Engineer: How does an antibody grip a site that mixes charged arginines, exposed backbone and nonpolar side chains? The target is a DUF3168 domain-containing protein from Jiangella, and the binder is an Fv, numbered sequentially along each chain.

Target: MTSVQAAFADVIDAALDDSYVVQPYPWAPDGPETGKTYVSIYRTVVTPAPNRQGARLHDLSIAVLSSISDPARADEALSDALDDVLDVLDNDPQLRGLVWSEARRTVVANYPAYEITTQVATTNNPEGS

Starting design: VH: QVQLQQSGPRLVRPSQTLSLTCAISGDSVKSGSSFWSWIRQSPSRGLEWLGRTYPNNRGGNDYAVSVKSRITVNPDTSRNQFTLQLNSVTPEDTALYYCAREDIIYDGGVVVYFDYWGQGTLVTVSS VL: QSALTQPASVSGSPGQSITISCTGTSSDGVNVNYVNWYQQHPDKAPKVLLYEVSERASGVSSRFSGSKSGNTASLTISGLQAEDQADYHCSSEDSSGLDVFGGGTKLTVL

A model of the two together, with the target as the first chain:
């Protein structure tokens, strides 16, 4: 059974080139490779959908991490990576219900990062028995 | 309870711009689980989806091919509403116009459907 | 002409079951992986009955059911009642993810 965040990670990974490493859980590399950008997507909050019976809202966080420690170079690379990820979220038809509301500059595991806040609705009706 | 209240003129002259507004109560135009759409209905073409806007998303809107060169749909988060602009109208644009909330469900794939509709606005395009 | 084909009209007597079909074509780029159904009484806006083939919207009677086989979806109304007399519209998406509607079916209760 594929979690909602794992399904979206697969779509995001397929839309980004080989310089991106995409994982469906909170993660940062132990020793990041030069030239790689690290993307994690994970679920943070689940609530009943407002005004919708039988639906749940899933808050998903997408963290985009730079492997570059130099502040100026990291800022440029991270800005470019954020734009790439946001372009995927905005334009991929398979992601059109995954809606982002903000991207906040932060630090994850001592790496410069952006954290993108997203939300998606699914039904409460589980598959088969 | 979600309600969609439409407003705008009922008569538009050919070549002018048709502008309609849909005010939302009980939900937010920037809600993360729905799109906001315009649909029209005429005896000759039945129901025809025109376009949608995405909440708080800077990606492109989706528009029906038949009107893509003439249509704009815009959210207004400060007034919690969204608008339709259809340029260069002709008598063929005479129709009953609806706004609707388009719910988005993930269940192994994307499913969309219109769960709440405005009351409808009959727009006549004539001299 | 519509990328989703519905019969123009259907009729039935109270208590009977009736079925309304909605057929797409894969060659026109219409992807009938799911279908939604809307009921529209005269001078009213459409109201969702079913979404995702068979899921009933809130407050919709279990007399309304849906199914799909290949590129054809069906709405079935069992125990037909006078208030079921209305127009019925199906919808889906094309291969680009754009919404499409069927031409509509007028149901007459005899």
């Amino acid at each position: 059974m594929t979690s909602v965040q794992a399904a979206f990670a697969d779509v995001i990974d397929a839309a980004l080139d080989d310089s991106y490493v995409v994982q469906p859980y909170p993660w940062a590399p132990d020793g990041p490779e030069t030239g790689k950008t690290y993307v994690s997507i994970y679920r943070t909050v689940v609530t009943p959908a407002p005004n919708r019976q039988g639906a749940r809202l899933h808050d998903l966080s997408i963290a985009v991490l730079s492997s570059i420690s130099d502040p100026a170079r990291a800022d440029e690379a991270l800005s470019d990576a954020l734009d790439d990820v946001l372009d995927v979220l905005d334009n991929d038809p398979q992601l059109r219900g995954l809606v982002w509301s903000e991207a906040r500059r932060t630090v994850v595991a001592n790496y410069p990062a952006y954290e993108i806040t997203t939300q998606v609705a699914t039904t409460n009706n589980p598959e088969g028995s | 309870q979600v309600q969609l209240q439409q407003s705008g003129p009922r008569l538009v002259r050919p070549s002018q711009t048709l502008s309609l507004t849909c005010a939302i109560s009980g939900d937010s135009v920037k809600s993360g689980s729905s799109f906001w759409s315009w649909i029209r209905q005429s005896p000759s073409r039945g129901l025809e989806w025109l376009g949608r806007t995405y909440p708080n998303n800077r990606g492109g809107n989706d528009y029906a091919v038949s009107v893509k060169s003439r249509i704009t749909v815009n959210p207004d988060t400060s007034r919690n509403q969204f608008t339709l602009q259809l340029n260069s109208v002709t008598p063929e644009d005479t129709a009953l116009y609806y706004c609707a909330r388009e719910d988005i469900i993930y269940d192994g794939g994307v499913v969309v459907y219109f769960d709440y509709w405005g009351q409808g606005t009959l727009v006549t395009v004539s001299s | 002409q519509s990328a989703l084909t519905q019969p123009a009209s259907v009729s039935g007597s109270p208590g009977q079951s009736i079925t309304i079909s909605c057929t797409g074509t894969s060659s026109d780029g219409v992807n009938v992986n799911y279908v939604n159904w809307y009921q529209q009484h005269p001078d009213k806006a459409p109201k969702v009955l079913l979404y995702e083939v068979s899921e009933r919207a809130s407050g919709v009677s279990s007399r309304f059911s849906g199914s799909k086989s290949g590129n054809t979806a069906s709405l079935t109304i069992s125990g037909l009642q006078a208030e079921d007399q209305a127009d019925y519209h199906c919808s889906s998406e094309d291969s680009s993810g754009l919404d499409v509607f069927g031409g509509g079916t007028k149901l007459t209760v005899l």

Analyst: It has to balance hydrogen bonding, charge and packing. Every structure and binding effect we discuss is computed, not measured.

Engineer: The starting design is our baseline. Heavy Gly26 grazes target Asn51. Does the Gly26 to Tyr variant bind more tightly?

Analyst: No, about as tightly, by prediction. Tyr26 hydrogen-bonds to Asn51 through its backbone, so the ring probably adds little.

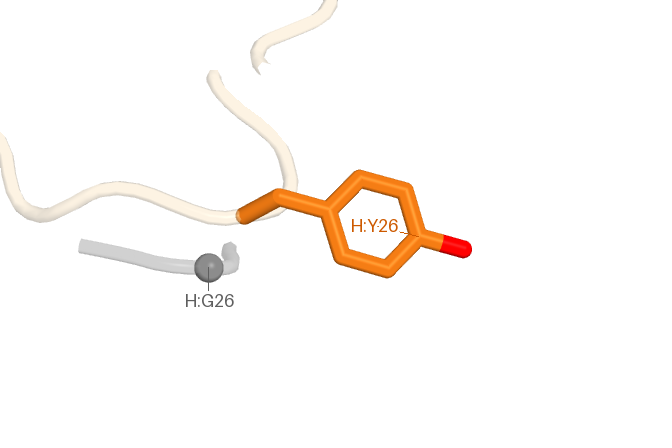
Heavy Gly26 to Tyr, with no target residue near enough to draw; close-ups show old side chains gray, new ones orange and target residues blue. The close-ups each come from a single predicted structure, whose polar contacts are dashed; only those that persist from model to model count as bonds in the text.

Engineer: Heavy Ser33 hydrogen-bonds to target Arg52 through backbone and side chain. With Ser33 to Gly, is the complex more or less stable?

Analyst: About equally stable, as modelled. The backbone bond remains, suggesting the hydroxyl is dispensable here.

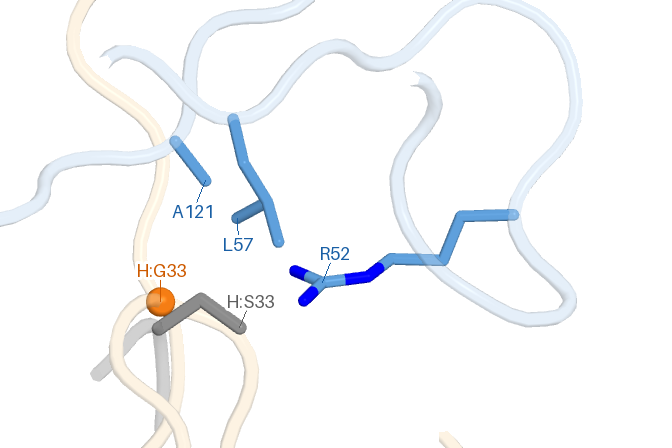
Heavy Ser33 to Gly, with target Arg52, Leu57 and Ala121.

Engineer: Take heavy Ser34 to Asn, Arg101 to Thr and Tyr106 to Leu. The first two contact target Arg52, while Tyr106 packs against target Phe8, Gly97 and Val120 and bonds to nearby backbone. Improvement or liability?

Analyst: A predicted liability, with no reliable pose. Losing the ring may matter, but the mutations aren't separated.

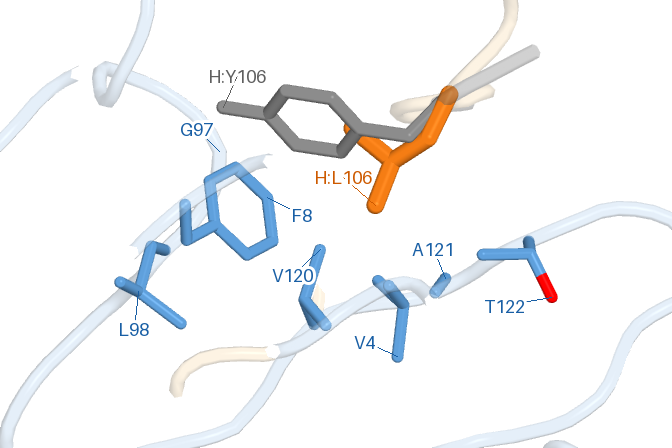
Heavy Tyr106 to Leu, overlaid on the baseline pose, with target Phe8, Gly97 and Val120.

Engineer: Heavy Gly60 has no lasting target contact. Does Gly60 to Leu tighten binding?

Analyst: No, predicted binding weakens, and the pose is uncertain. Contacts don't explain it; perhaps the loop needs glycine's flexibility or small size.

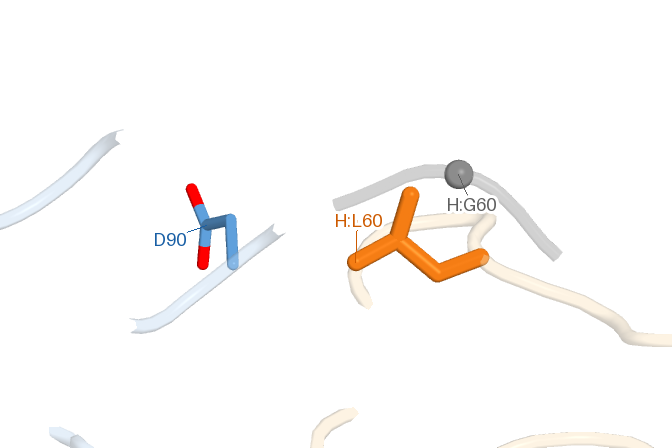
Heavy Gly60 to Leu, with target Asp90.

Engineer: Consider heavy Asn57 to Tyr, Arg58 to Asn and Ile105 to Leu. Asn57 has no steady partner, Arg58 brushes target Asp90 and Trp100, and Ile105 rests against target Thr122 and Thr123. More or less stable?

Analyst: Less stable, by prediction. No dependable pose emerges, and this variant alone can't assign blame.

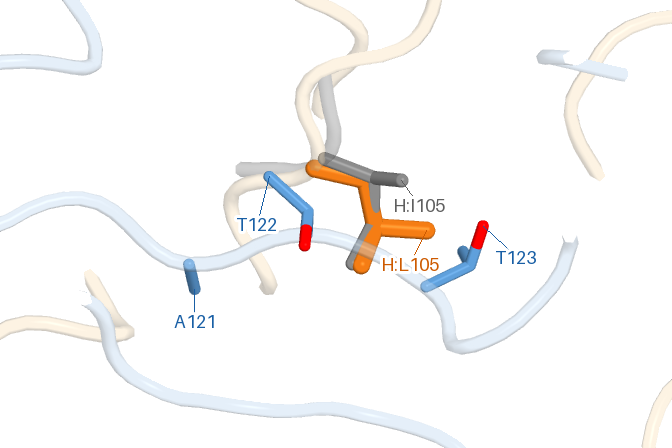
Heavy Ile105 to Leu, with target Ala121, Thr122 and Thr123.

Engineer: Heavy Asp27 skims target Asn51 and Arg52. Does Asp27 to Trp help or hurt?

Analyst: Neither; it's predicted to be neutral. Trp27 meets target Pro50, while heavy Ile104 and Ile105 gain packing against target Arg96 and Arg52, respectively. Extra contact need not bring a benefit.

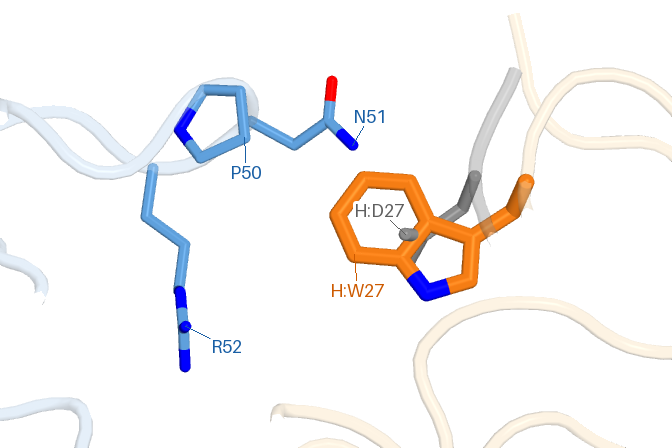
Heavy Asp27 to Trp, with target Pro50, Asn51 and Arg52.

Engineer: What about heavy Phe35 to Trp, Gly59 to Tyr and Arg101 to Asp? Phe35 lies against target Arg96, Gly59 grazes target Asp90, and Arg101 presses against the like-charged target Arg52. Tighter binding?

Analyst: No, weaker in the prediction, with placement unresolved. Aspartate should relieve repulsion, but lost packing or the bulkier rings could outweigh that.

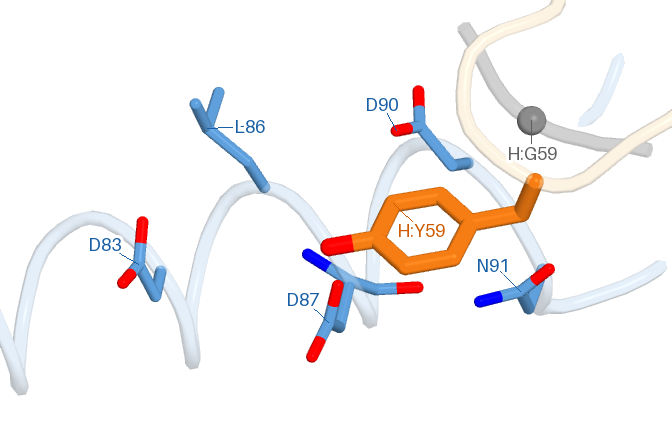
Heavy Gly59 to Tyr, overlaid on the baseline pose, with target Leu86, Asp87 and Asp90.

Engineer: Now heavy Tyr106 to Asp, heavy Asp107 to Ser and light Ser58 to Lys. Tyr106 covers the target's Phe8 patch, Asp107 sits near target Glu127, and Ser58 brushes target Gln53. Is the complex more or less stable?

Analyst: Less stable, as computed, with no trustworthy pose. A carboxylate facing nonpolar residues is a plausible cause, though not isolated.

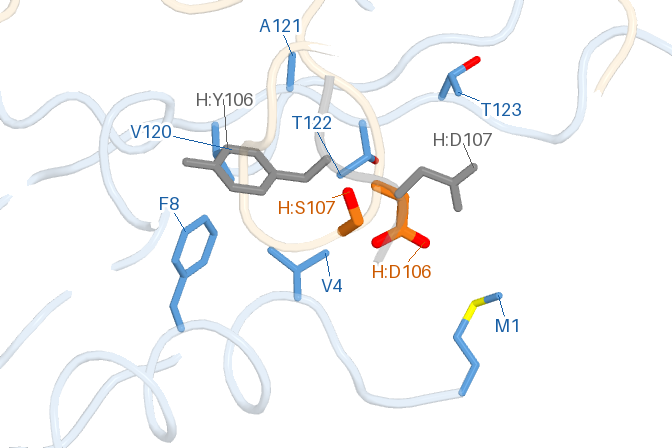
Heavy Tyr106 to Asp and Asp107 to Ser, with target Phe8, Val120 and Thr122.

Engineer: Heavy Arg58 only lightly contacts target Asp90 and Trp100. Does Arg58 to Lys improve binding, or is it a liability?

Analyst: It's a predicted liability, and the pose is unsettled. Charge is preserved, so arginine's reach or hydrogen-bonding geometry may matter.

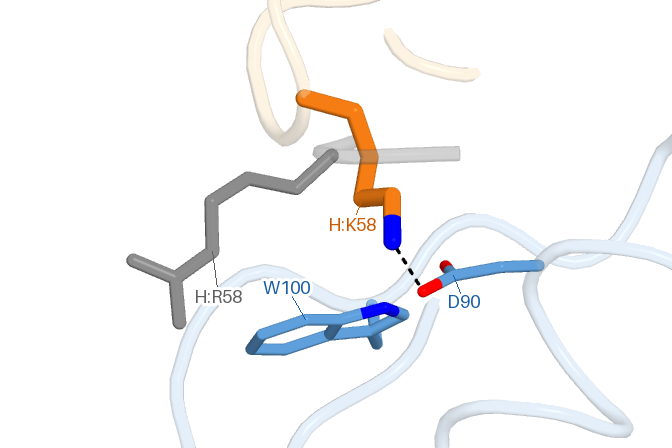
Heavy Arg58 to Lys, with target Asp90 and Trp100.

Engineer: Take heavy Ser33 to Lys, Ser34 to Phe and Tyr106 to Val. Both serines hydrogen-bond to target Arg52, and Tyr106 spans target Phe8, Gly97 and Val120. Does this bind more tightly?

Analyst: No, less tightly by prediction, without a clear pose. Valine may be too short, or the other replacements may crowd Arg52.

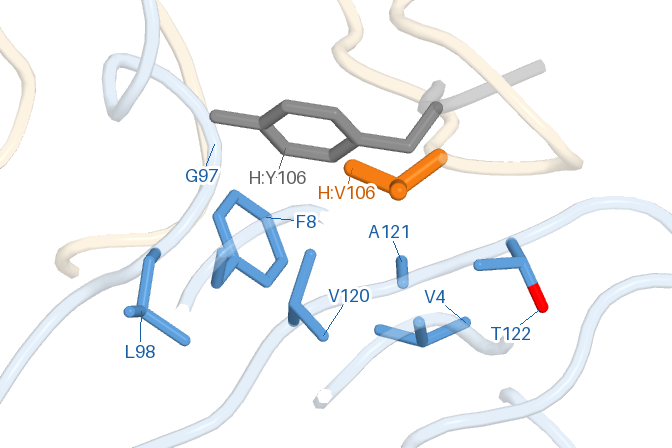
Heavy Tyr106 to Val, with target Phe8, Gly97 and Val120.

Engineer: And heavy Asn57 to Tyr alone, where asparagine has no consistent partner? More or less stable?

Analyst: Less stable, as modelled, with no convincing placement. The ring may not fit, which could also contribute to the earlier loss involving this mutation.

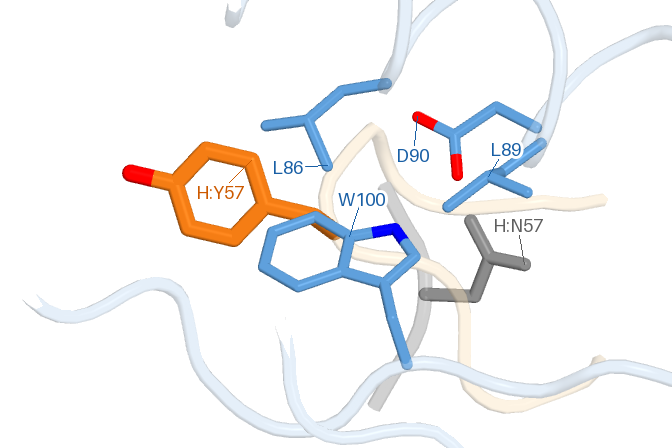
Heavy Asn57 to Tyr, overlaid on the baseline pose, with target Leu89, Asp90 and Trp100.

Engineer: Heavy Ser34 hydrogen-bonds to target Arg52. Is Ser34 to Ile an improvement or a liability?

Analyst: It improves predicted binding and becomes the baseline. Ile34 packs against Arg52, and heavy Ser33 gains hydrogen bonds to the backbone of target Gly97 and Ala121. Arginine's hydrocarbon stem offers a packing surface, which may help seat the loop.

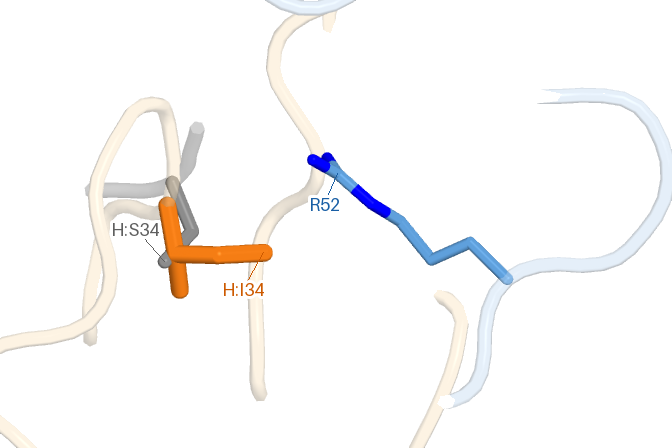
Heavy Ser34 to Ile, with target Arg52.

Engineer: On that baseline, consider heavy Tyr54 to Gln, Gly59 to Lys and Tyr106 to His. Tyr54 grazes target Arg96, and Gly59 target Asp90. Tyr106 now packs against target Ala7 and Phe8 and pairs backbones with target Ala121. Tighter?

Analyst: No, about as tight in the prediction, so the baseline stays. Gln54 has no steady partner, and Lys59 meets target Asn91. His106 keeps the backbone pairing, bonds to target Gly97 and packs around Phe8, suggesting another polar ring can serve.

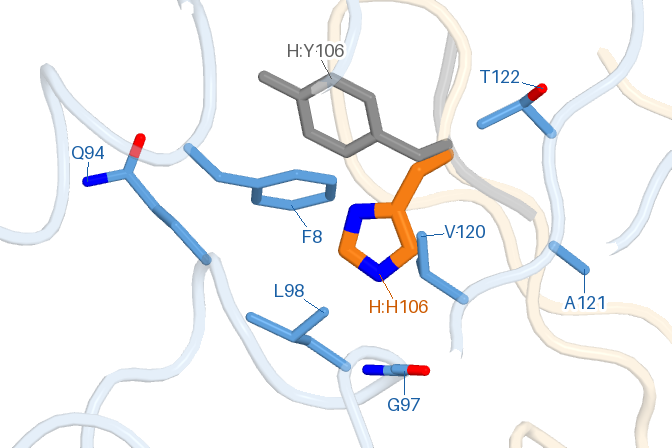
Heavy Tyr106 to His, with target Phe8, Gly97, Val120 and Ala121.

Engineer: What of heavy Tyr54 to Phe, heavy Tyr106 to Leu and light Ser58 to Lys? The tyrosines have those same contacts, and Ser58 now hydrogen-bonds to target Gln53. More or less stable?

Analyst: Far less stable, by prediction, with no credible pose. Every variant lacking a ring at heavy 106 fares worse, though each carries other mutations.

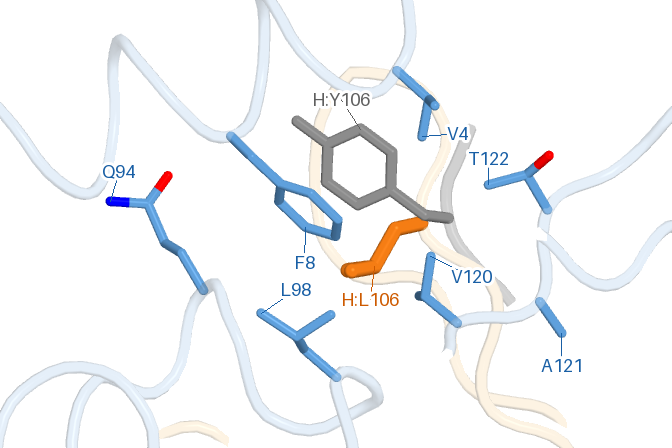
Heavy Tyr106 to Leu, with target Phe8, Leu98 and Val120.

Engineer: Light Gly97 hydrogen-bonds through its backbone to target Arg96. Does Gly97 to Tyr help or hurt?

Analyst: It helps predicted binding and joins the baseline. Tyr97 keeps that bond and lies against target Pro93 and Arg96, probably covering surface that glycine leaves bare.

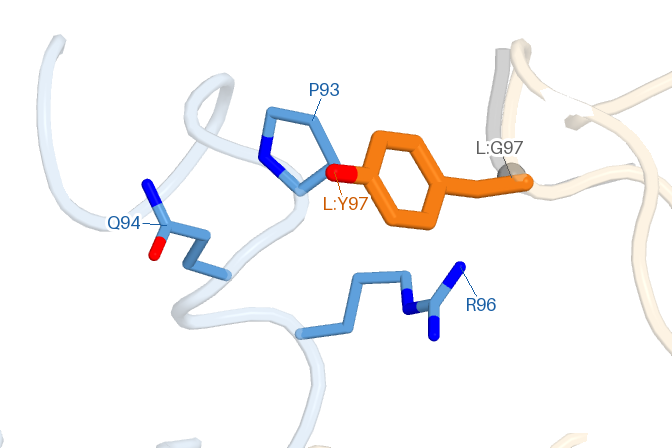
Light Gly97 to Tyr, with target Pro93, Gln94 and Arg96.

Engineer: Consider heavy Gly32 to Val, heavy Asn56 to Lys and light Glu55 to Lys. Gly32 skims target Arg52, Asn56 rests against target Val99, and Glu55 brushes target Asn125. Does this variant bind more tightly?

Analyst: Yes, far more tightly by prediction, making it the baseline. The pose shifts. Val32 packs against target Leu57, Gln119 and Val120. Lys56 hydrogen-bonds to the backbone of target Leu89, Leu95 and Leu98 and lies along target Asp90 and Arg96. Light Lys55 has no lasting contact, and heavy Pro55, Ile104 and Ile105 lose some packing.

Valine plausibly covers nonpolar strand surface while Lys56 satisfies exposed carbonyls, but no mutation can take the credit alone.

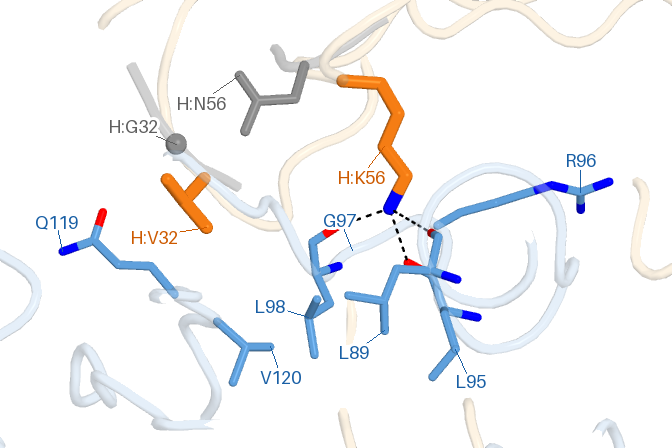
Heavy Asn56 to Lys and Gly32 to Val, with target Leu89, Leu95, Leu98, Gln119 and Val120.

Engineer: Which design is best overall?

Analyst: This one, carrying heavy Val32, Ile34 and Lys56 with light Lys55 and Tyr97. It is predicted to bind far better than the start, with moderate confidence in its interface.

Final design: VH: QVQLQQSGPRLVRPSQTLSLTCAISGDSVKSVSIFWSWIRQSPSRGLEWLGRTYPKNRGGNDYAVSVKSRITVNPDTSRNQFTLQLNSVTPEDTALYYCAREDIIYDGGVVVYFDYWGQGTLVTVSS VL: QSALTQPASVSGSPGQSITISCTGTSSDGVNVNYVNWYQQHPDKAPKVLLYEVSKRASGVSSRFSGSKSGNTASLTISGLQAEDQADYHCSSEDSSYLDVFGGGTKLTVL

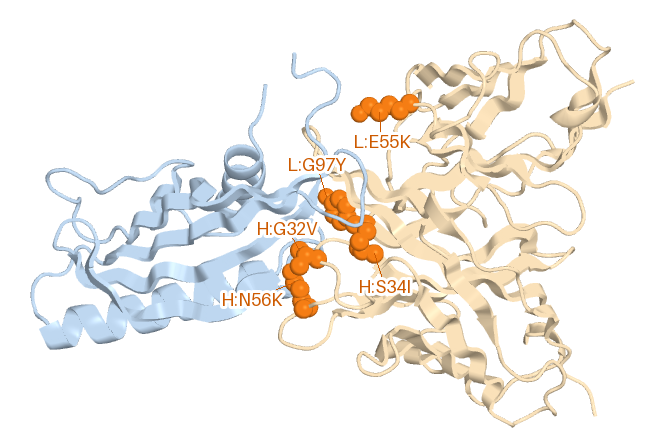
The final complex, with the target pale blue, the binder pale orange and side chains that differ from the start as orange spheres.

Engineer: So what does this target want from a binder?

Analyst: The predictions favor packing around its arginines, with acidic partners nearby. Heavy Ile34 and Asp103 meet target Arg52, while heavy Phe35, Tyr54 and Asp62 meet target Arg96. Light Tyr97 bonds to that arginine through its backbone and finally rests against target Pro93 and Gln94.

On evidence from combined mutations, they also favor a polar aromatic at heavy 106 beside target Phe8, a compact nonpolar side chain at heavy 32, and a long hydrogen-bond donor at heavy 56 reaching target backbone. They argue against bulky replacements at heavy 57 and 60, swapping heavy Arg58 even for lysine, and probably losing the ring at heavy 106.